# Mutating a Nanobody Against a TetR/AcrR-Family Regulator

The target is a putative TetR/AcrR-family transcriptional regulator from Paenibacillaceae; the sequence shown may be one domain of it.

Target sequence: MSHYEYLDKSVVRTRLLLHAAILDLIDDRPYASVSVTDITKKAGVNRVTFYSYYSSKAELMEEIIEEKFNEYFSIVECIEPLKDIDQLMAGLEIYFRKSLHHISLNVKFYRILLSGALLEYKDQFEKRLHVCLKQILRKAEINGGKKSPVDLDFYIEWTIGGTIHIIHKWLASGMSTSQEQFMKQMLLISAVSSKLFGTSGDAFVT

Starting nanobody, the first reference, with residues numbered sequentially: EVQLVESGGGVVQPGGSLRLSCVASRITPRGRSRAWYRQTPGNQRDWLATIYRSGYLKYADSVKGRFTVSRDNAKNTVYLQMNSLRPEDTALYYCRDFLNDYWGQGTLVTVSS

The predicted pose of the binder on its target:
């Protein structure tokens, strides 16, 4: 174990306790109603320790958001949409598998986010998804040499809206459908949608 | 909006060291998380390290032990200390503000004899 790993252990544990505490509290009641005292009591951490890391609950929440978005969007940025349809479909399967796995390891966070309880951050998440998908679809459209009959922004908003909704329902159900079956449904829809952007050799739409 | 400027890139021999800087041109209240990435031609940007608002540090396995991130909040600057450099570390190095998805223009590091 590296020297840095030993120095980080108590910091890591304290951060995890504070992160879990605020998420537990806002899962039950509005974010605005949660105080630093509530968070520190729930976490078993004194206020002096809290203030050594954060000046406010907003800074704590922002750090959680930054960490989860960093993890999620690093998965999205690994997709290569520029190849033939078989490579695009394989890339989408890897993306869906990794993203759903990440979500399943962070159920409470994503249930809170996708519910709209933190609306500003839900909006930021959706905007970044839009930018990422638009870049992928534009490259696919250029490489396929065929302009879609559907406006890209319209299709992307429709897709994000539907996807956010079904993921939120899936999490609320306690993930009653297996991750594999859920992913297969998303892939089937994506395969059908690809026809909007061409037929043969065209890059796939998501 | 926030503008990020990287500096400190250059040419260095294998085994050498460089220190990169990332300065934000507009100050946000208290430091934000900053991440370092690098990119070789024709490839995606690879994540290297992140320093979070709390001071918590994360590193990619590929650079752990060789690269160190530090921060000077008074100067709104984040540093990347790169030691034991290898030819495969040759890349354009970027700084990123994750929450608002801002990137710098990059600074070039070339490791060659």
């Amino acid at each position: 174990m590296s020297h840095y790993e030993y120095l980080d252990k108590s910091v890591v544990r304290t951060r995890l306790l504070l992160h879990a505490a605020i998420l537990d509290l806002i899962d039950d009641r509005p974010y605005a109603s949660v105080s630093v005292t509530d968070i520190t009591k729930k976490a078993g951490v004194n206020r002096v320790t809290f203030y050594s890391y954060y000046s406010s609950k907003a800074e704590l929440m922002e750090e959680i958001i930054e960490e989860k978005f960093n993890e999620y969007f690093s998965i999205v940025e690994c997709i290569e949409p520029l190849k033939d349809i078989d490579q695009l479909m394989a890339g989408l399967e890897i993306y869906f598998r990794k993203s759903l796995h990440h979500i399943s390891l962070n159920v409470k966070f994503y249930r809170i986010l996708l519910s709209g309880a933190l609306l500003e951050y839900k909006d930021q998440f959706e905007k970044r998804l839009h930018v990422c998908l638009k870049q992928i679809l534009r490259k696919a459209e250029i490489n396929g040499g065929k302009k879609s009959p559907v406006d890209l922004d319209f299709y992307i908003e429709w897709t994000i809206g539907g996807t956010i909704h079904i993921i939120h329902k899936w999490l609320a159900s306690g993930m009653s459908t297996s991750q594999e079956q859920f992913m297969k449904q998303m892939l089937l829809i994506s395969a059908v949608s690809s026809k909007l952007f061409g037929t043969s050799g065209d890059a796939f739409v998501t | 909006e926030v503008q990020l400027v990287e500096s400190g890139g250059g040419v260095v021999q294998p085994g050498g060291s460089l220190r990169l800087s990332c300065v934000a041109s507009r100050i946000t209240p208290r430091g934000r998380s900053r991440a370092w990435y690098r990119q070789t031609p024709g490839n995606q940007r690879d994540w290297l390290a992140t320093i979070y608002r709390s001071g918590y540090l994360k590193y990619a396995d590929s650079v752990k032990g060789r690269f160190t991130v530090s921060r000077d909040n008074a100067k709104n600057t984040v540093y990347l200390q790169m030691n034991s450099l290898r030819p495969e570390d040759t890349a354009l190095y970027y700084c990123r503000d994750f929450l608002n998805d801002y990137w710098g223009q990059g600074t070039l590091v070339t490791v060659s004899s």

Every structure and every binding outcome below is computed; none has been measured.

## Trial 1: S54N

Problem: S54 sits in CDR2 of the binder. Would S54N tighten or loosen the predicted grip on the target?

Solution: Loosen it, and by a large margin, according to the prediction. S54 stays in the reference. It rests against target Y54 and hydrogen-bonds to target E63 through both its side chain and its backbone. With N54 the model no longer settles on one placement, so no new contacts can be read. Asparagine is also polar but larger, and the likely difficulty is room.

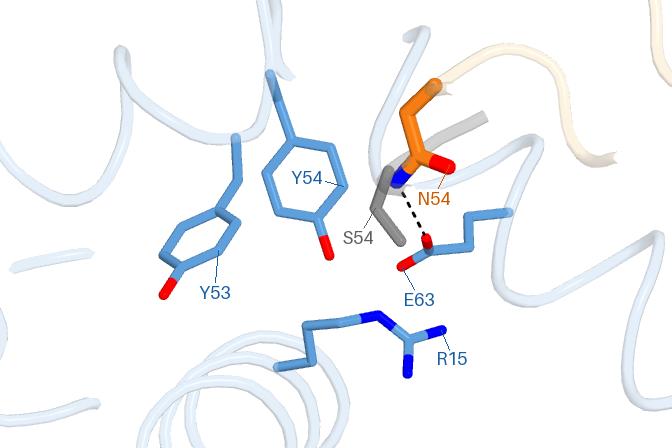
S54N in close-up, with the old side chain gray, the new one orange and target residues R15, Y53, Y54 and E63 blue. These views use one predicted model apiece and draw its polar contacts as dashes; a bond that most other predictions lack is treated as absent in the text.

## Trial 2: R53K

Problem: R53 is the CDR2 neighbour of S54. How would you characterise the predicted impact of R53K on the bound state?

Solution: The bound state is essentially unaltered in the prediction, and the reference keeps R53. That arginine lies along target E59 and forms salt bridges with E59 and E62. In the variant the binder shifts, and K53 is left with a backbone hydrogen bond to E63. Binder R30 trades its salt bridge with E59 for one with E120, while F98 loses its backbone hydrogen bond to R128. The gains and losses may roughly cancel.

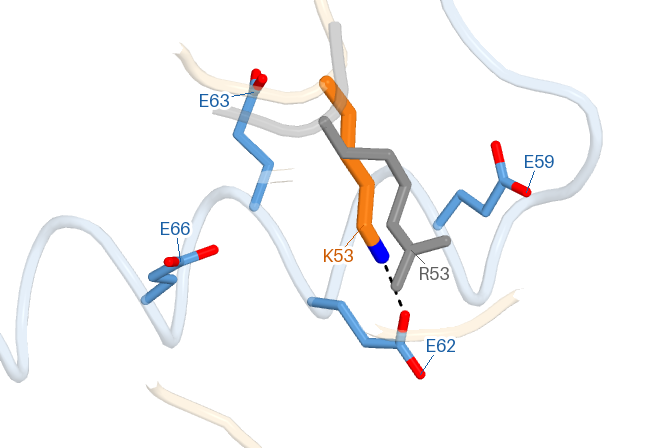
R53K in close-up, with target residues E59, E62, E63 and E66.

## Trial 3: I51V + F98D + N100R

Problem: I51 is in CDR2; F98 and N100 are in CDR3. Does I51V + F98D + N100R weaken or strengthen predicted binding to the target?

Solution: Strengthens, by a clear step in the model, and all three mutations enter the reference. F98 had leaned on target N70 and made a backbone hydrogen bond to R128; D98 only grazes both residues. N100 had no steady contact, whereas R100 forms salt bridges with E62 and E66. Position 51 touches nothing steadily before or after.

The binder also shifts, and R30, R32 and R96 lose their salt bridges with E59, E62 and E77. R100's positive charge among acidic residues is a plausible source of the gain, but the three mutations came together and cannot be separated here.

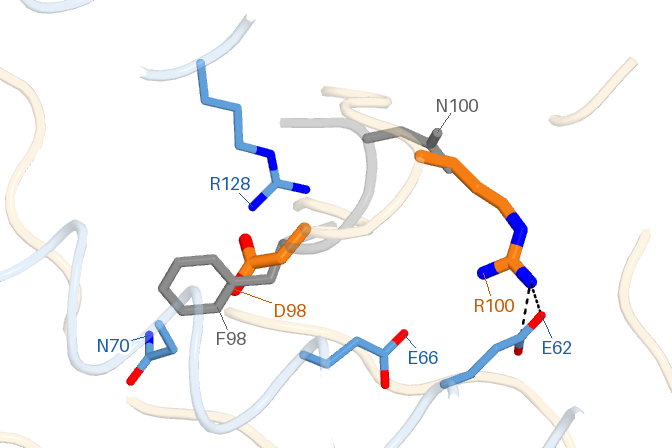
F98D and N100R in close-up, with target residues E62, E66, N70 and R128.

## Trial 4: R53K

Problem: The same CDR2 mutation returns, now on the new reference. So if we introduce R53K, does predicted binding go down?

Solution: Yes, it drops, plainly though not drastically, and R53 stays. The arginine again lies along target E59 and bridges to E59 and E62. For K53 the model finds no placement it can commit to, so its contacts cannot be compared. Lysine carries the same positive charge, so charge alone does not explain the result.

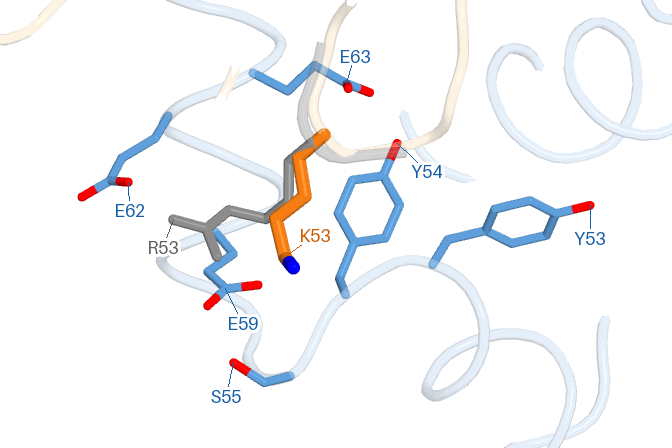
R53K on the updated reference, with target residues Y53, Y54, S55, E59, E62 and E63.

## Trial 5: R34I + R53K

Problem: R34 lies in CDR1. Which direction does predicted binding move when R34I accompanies R53K?

Solution: Upward, by a clear step, and both mutations join the reference. K53 now rests against target Y54, E59 and E63, forms salt bridges with E62 and E66, and adds a backbone hydrogen bond to E63. R100 gives up its bridge to E66 but keeps the one to E62.

Position 34 has no steady target contact with either residue. Since R53K alone has just scored below this same reference, R34I appears to matter in the pair, perhaps by acting within the binder. R34I alone is untested.

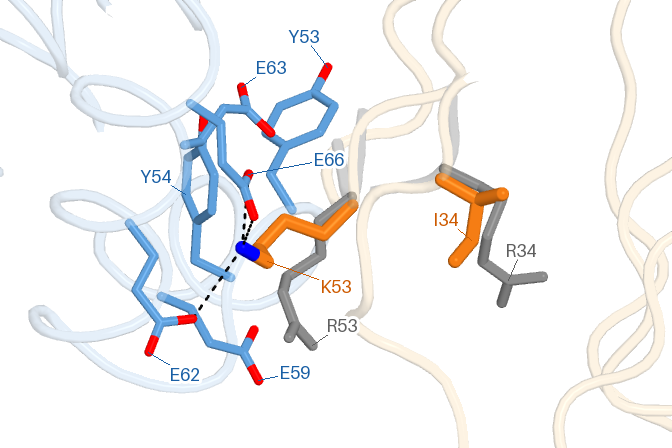
R53K and R34I in close-up, with target residues Y53, Y54, E59, E62, E63 and E66.

## Trial 6: R96D

Problem: R96 is in CDR3. Would R96D tighten or loosen the predicted grip on the target?

Solution: Loosen it, with a large predicted loss, so R96 remains. This is a surprise from the local contacts: R96 sits near target R128, a like charge, and aspartate should suit that neighbour better. Instead, the model cannot place the variant reliably. The listed contacts do not explain the loss, though a negative charge may fare poorly against a largely acidic surface.

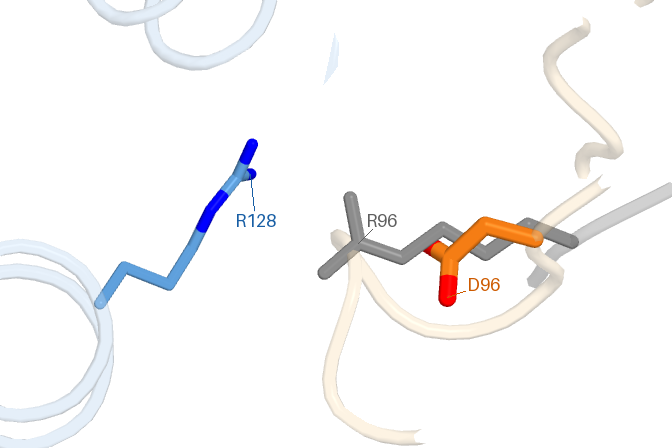
R96D in close-up, with target residue R128.

## Trial 7: Y52F + L57I + L99T

Problem: Y52 and L57 are in CDR2, and L99 is in CDR3. How would you characterise the predicted impact of Y52F + L57I + L99T on the bound state?

Solution: The bound state is strongly destabilised in the model, and none of the three is kept. Y52 lies against target E63, E66 and E67; L57 meets L7; L99 nestles among E62, E66 and Y121. None of the replacements has a dependable modelled position. Y52F removes a hydroxyl, L57I changes only the shape of a nonpolar side chain, and L99T brings in a smaller, more polar one. The trial cannot say which of them costs most.

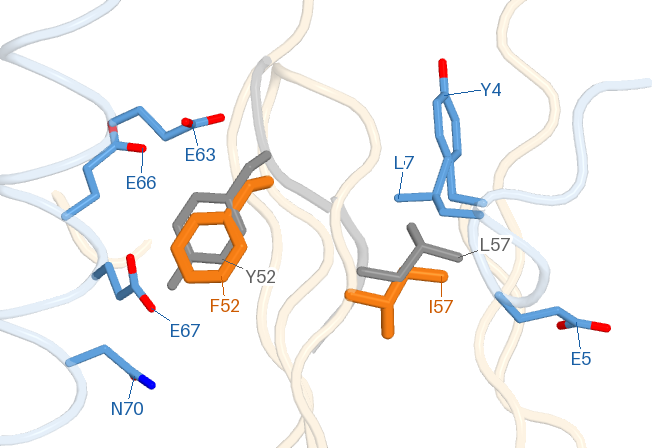
Y52F and L57I in close-up, with target residues Y4, E5, L7, E63, E66, E67 and N70.

## Trial 8: T50A

Problem: T50 is at the start of CDR2. Does T50A weaken or strengthen predicted binding to the target?

Solution: Weakens, by a wide predicted margin, and T50 stays. The threonine only brushes target N70, and A50 has no steady contact at all. The larger change is next door: K53 loses its backbone hydrogen bond to E63 and its packing against Y54 and E63. R30 gains contact with Y54, and D98 gains a backbone hydrogen bond to R128, without rescuing the result. The loosening of K53 may account for part of the loss; the lost touch at position 50 looks too small to do so.

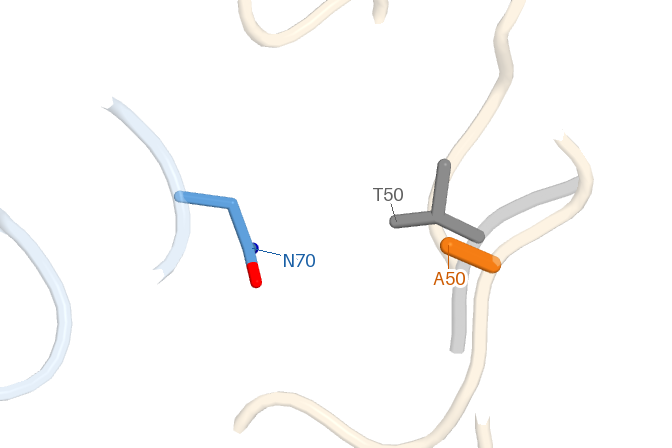
T50A in close-up, with target residue N70.

## Trial 9: Y52K

Problem: Y52 is tested alone this time. So if we introduce Y52K, does predicted binding go down?

Solution: Yes, it drops a long way, and Y52 is retained. The tyrosine's broad aromatic ring covers target E63, E66 and E67. Lysine offers a positive charge to those acids, yet the model finds no settled pose for it. Charge does not seem to replace the ring here.

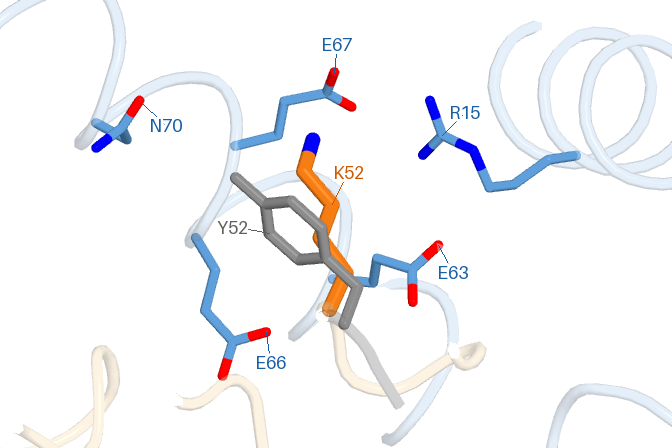
Y52K laid onto the earlier design's pose, with target residues R15, E63, E66, E67 and N70.

## Trial 10: D98F

Problem: This mutation restores the starting residue at position 98 in CDR3. Which direction does predicted binding move with D98F?

Solution: Downward, and far, so D98 stays. The contacts alone would suggest otherwise. D98 just skims target N70 and R128, while F98 presses against F69, N70 and R128 and makes a backbone hydrogen bond to R128. R30 and L99 gain hydrogen bonds too, although K53 loses its packing against Y54 and E63. More contact does not mean better predicted binding here; one possible reason is the loss of a negative charge near positive R128.

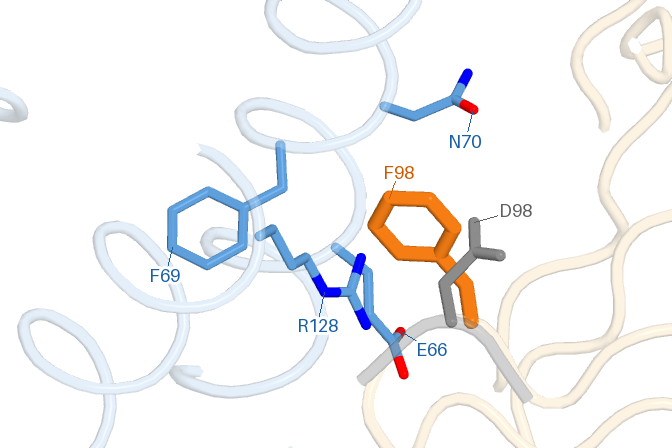
D98F in close-up, with target residues E66, F69, N70 and R128.

## Trial 11: D98W

Problem: Position 98 now receives a larger aromatic residue. Would D98W tighten or loosen the predicted grip on the target?

Solution: Loosen it, again by a large margin, and D98 is kept. The aspartate's light touch on target N70 and R128 gives way to a tryptophan that the model cannot place with confidence. As with phenylalanine, the negative charge near R128 is gone, which may contribute.

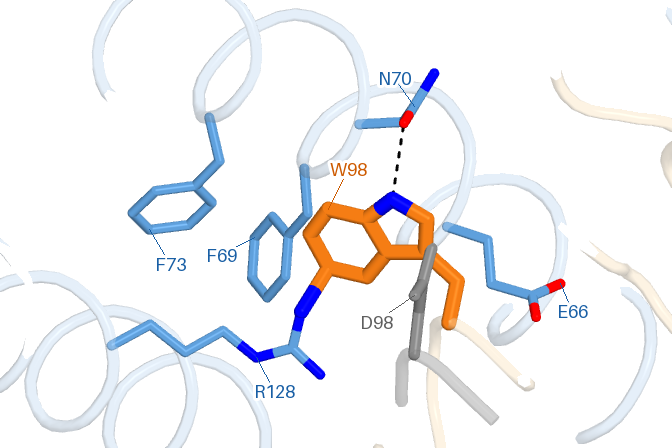
D98W in close-up, with target residues E66, F69, N70, F73 and R128.

## Trial 12: G31H

Problem: G31 is in CDR1. How would you characterise the predicted impact of G31H on the bound state?

Solution: The bound state is clearly stabilised in the prediction, and H31 enters the reference. Glycine and histidine both make only marginal contact with target E59. Nearby, K53 gains packing against E62 but loses it against Y54 and E63. These changes do not fully explain the gain, though a polar histidine beside an acid is chemically reasonable.

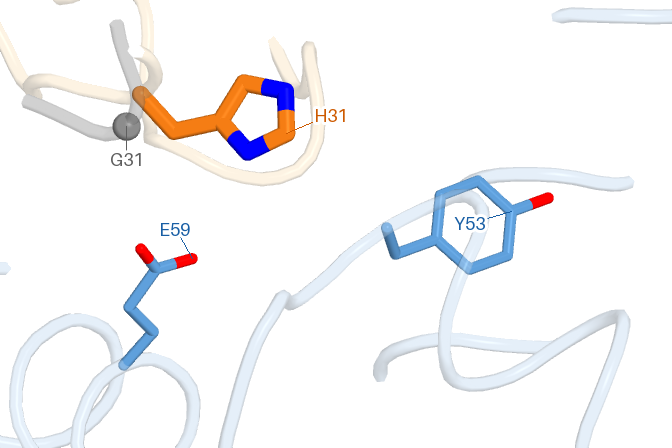
G31H in close-up, with target residues Y53 and E59.

## Trial 13: S54R

Problem: Position 54 in CDR2 is revisited. Does S54R weaken or strengthen predicted binding to the target?

Solution: Weakens, severely in the model, and S54 stays. The serine sits against target Y53 and Y54 and hydrogen-bonds to E63 through side chain and backbone. R54 has no reliable placement, despite a charge that should suit E63. Its bulk is the likelier problem, which also fits the loss with asparagine.

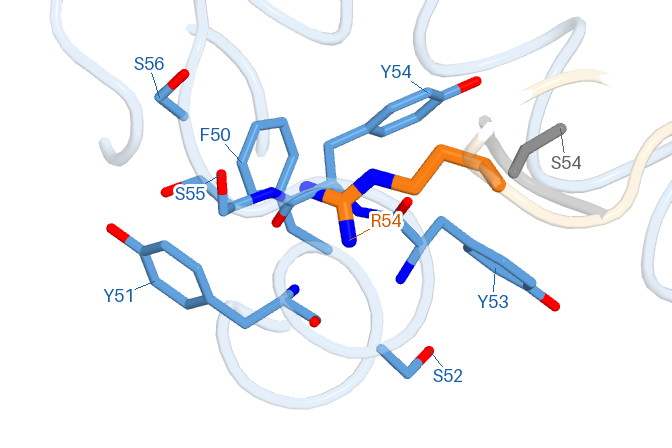
S54R laid onto the earlier design's pose, with target residues F50, Y51, S52, Y53, Y54, S55 and S56.

## Trial 14: P29L

Problem: P29 is in CDR1. So if we introduce P29L, does predicted binding go down?

Solution: No, it goes up by a clear step, and L29 joins the reference. Neither proline nor leucine makes a steady target contact, so the contacts offer no explanation. An effect within the binder's own loop is possible but unproven.

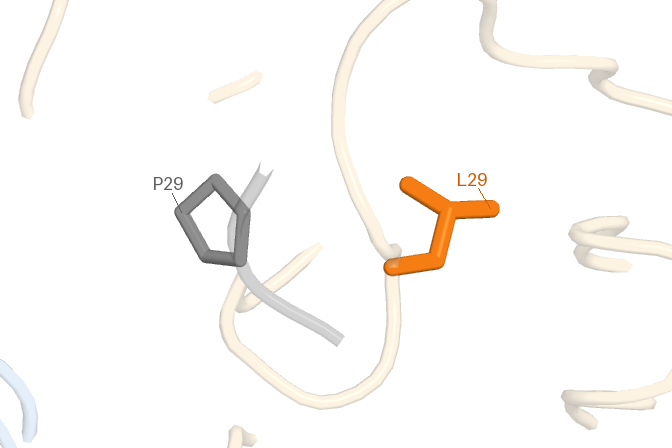
P29L, with the old binder laid onto the new pose and no target residue close enough to be drawn.

## Trial 15: L99N

Problem: L99 in CDR3 is now changed alone. Which direction does predicted binding move with L99N?

Solution: Downward, by a large amount, so L99 remains. The leucine fits against target E62, E66 and Y121. Asparagine is of similar size but polar, and the model cannot settle its pose. The position seems to need a nonpolar side chain.

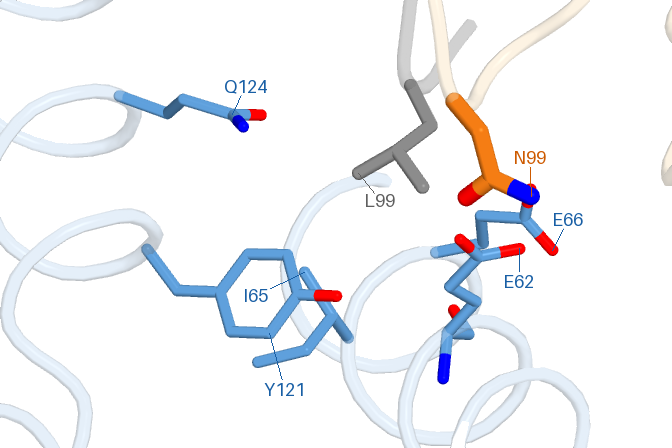
L99N laid onto the earlier design's pose, with target residues E62, I65, E66, Y121 and Q124.

## Trial 16: R96L

Problem: R96 in CDR3 is exchanged for a neutral residue. Would R96L tighten or loosen the predicted grip on the target?

Solution: Loosen it, heavily, and R96 is kept. Leucine removes the like-charge approach to target R128 but makes no steady contact of its own, and H31 loses a hydrogen bond to E59. As with aspartate, the local contacts do not explain the size of the loss. Both replacements remove a positive charge that the acidic surface may favour.

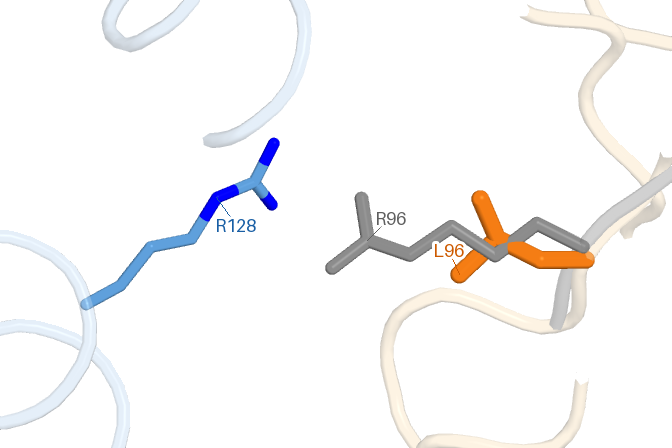
R96L in close-up, with target residue R128.

## The Best Design

The best design is the reference set in Trial 14, carrying P29L, G31H, R34I, I51V, R53K, F98D and N100R. It is predicted to bind far better than the starting nanobody.

Final sequence: EVQLVESGGGVVQPGGSLRLSCVASRITLRHRSIAWYRQTPGNQRDWLATVYKSGYLKYADSVKGRFTVSRDNAKNTVYLQMNSLRPEDTALYYCRDDLRDYWGQGTLVTVSS

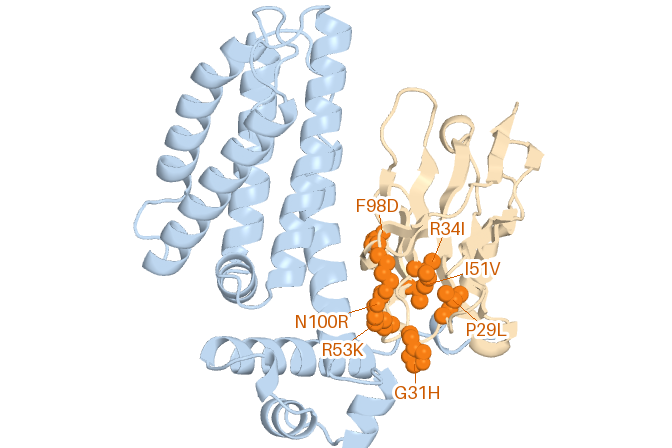
The whole final complex, with the target pale blue, the binder pale orange and the side chains that differ from the start as orange spheres.

## What This Target Wants From a Binder

The predictions favor a binder that meets the target's acidic helix, E59 to E67, with well-placed positive charge. K53 bridges to E62 and E66, and R100 to E62. K53 helps only alongside R34I, however, and R100 arrived with two other mutations. R96 should stay arginine, although its contacts do not show why.

Charge is not enough everywhere. Position 52 favors tyrosine over lysine, position 54 a small serine over asparagine or arginine, and position 99 a nonpolar leucine over asparagine. Position 50 favors threonine over alanine. At position 98, aspartate is preferred to phenylalanine or tryptophan, even when the aromatic residue makes more contacts.

In CDR1, H31 and L29 are both favored. H31 hydrogen-bonds to E59 in the final model, while L29 helps without touching the target. The predictions therefore advise against bulk at 54, lost positive charge at 96 and large aromatics at 98, and against judging a mutation by its contacts alone.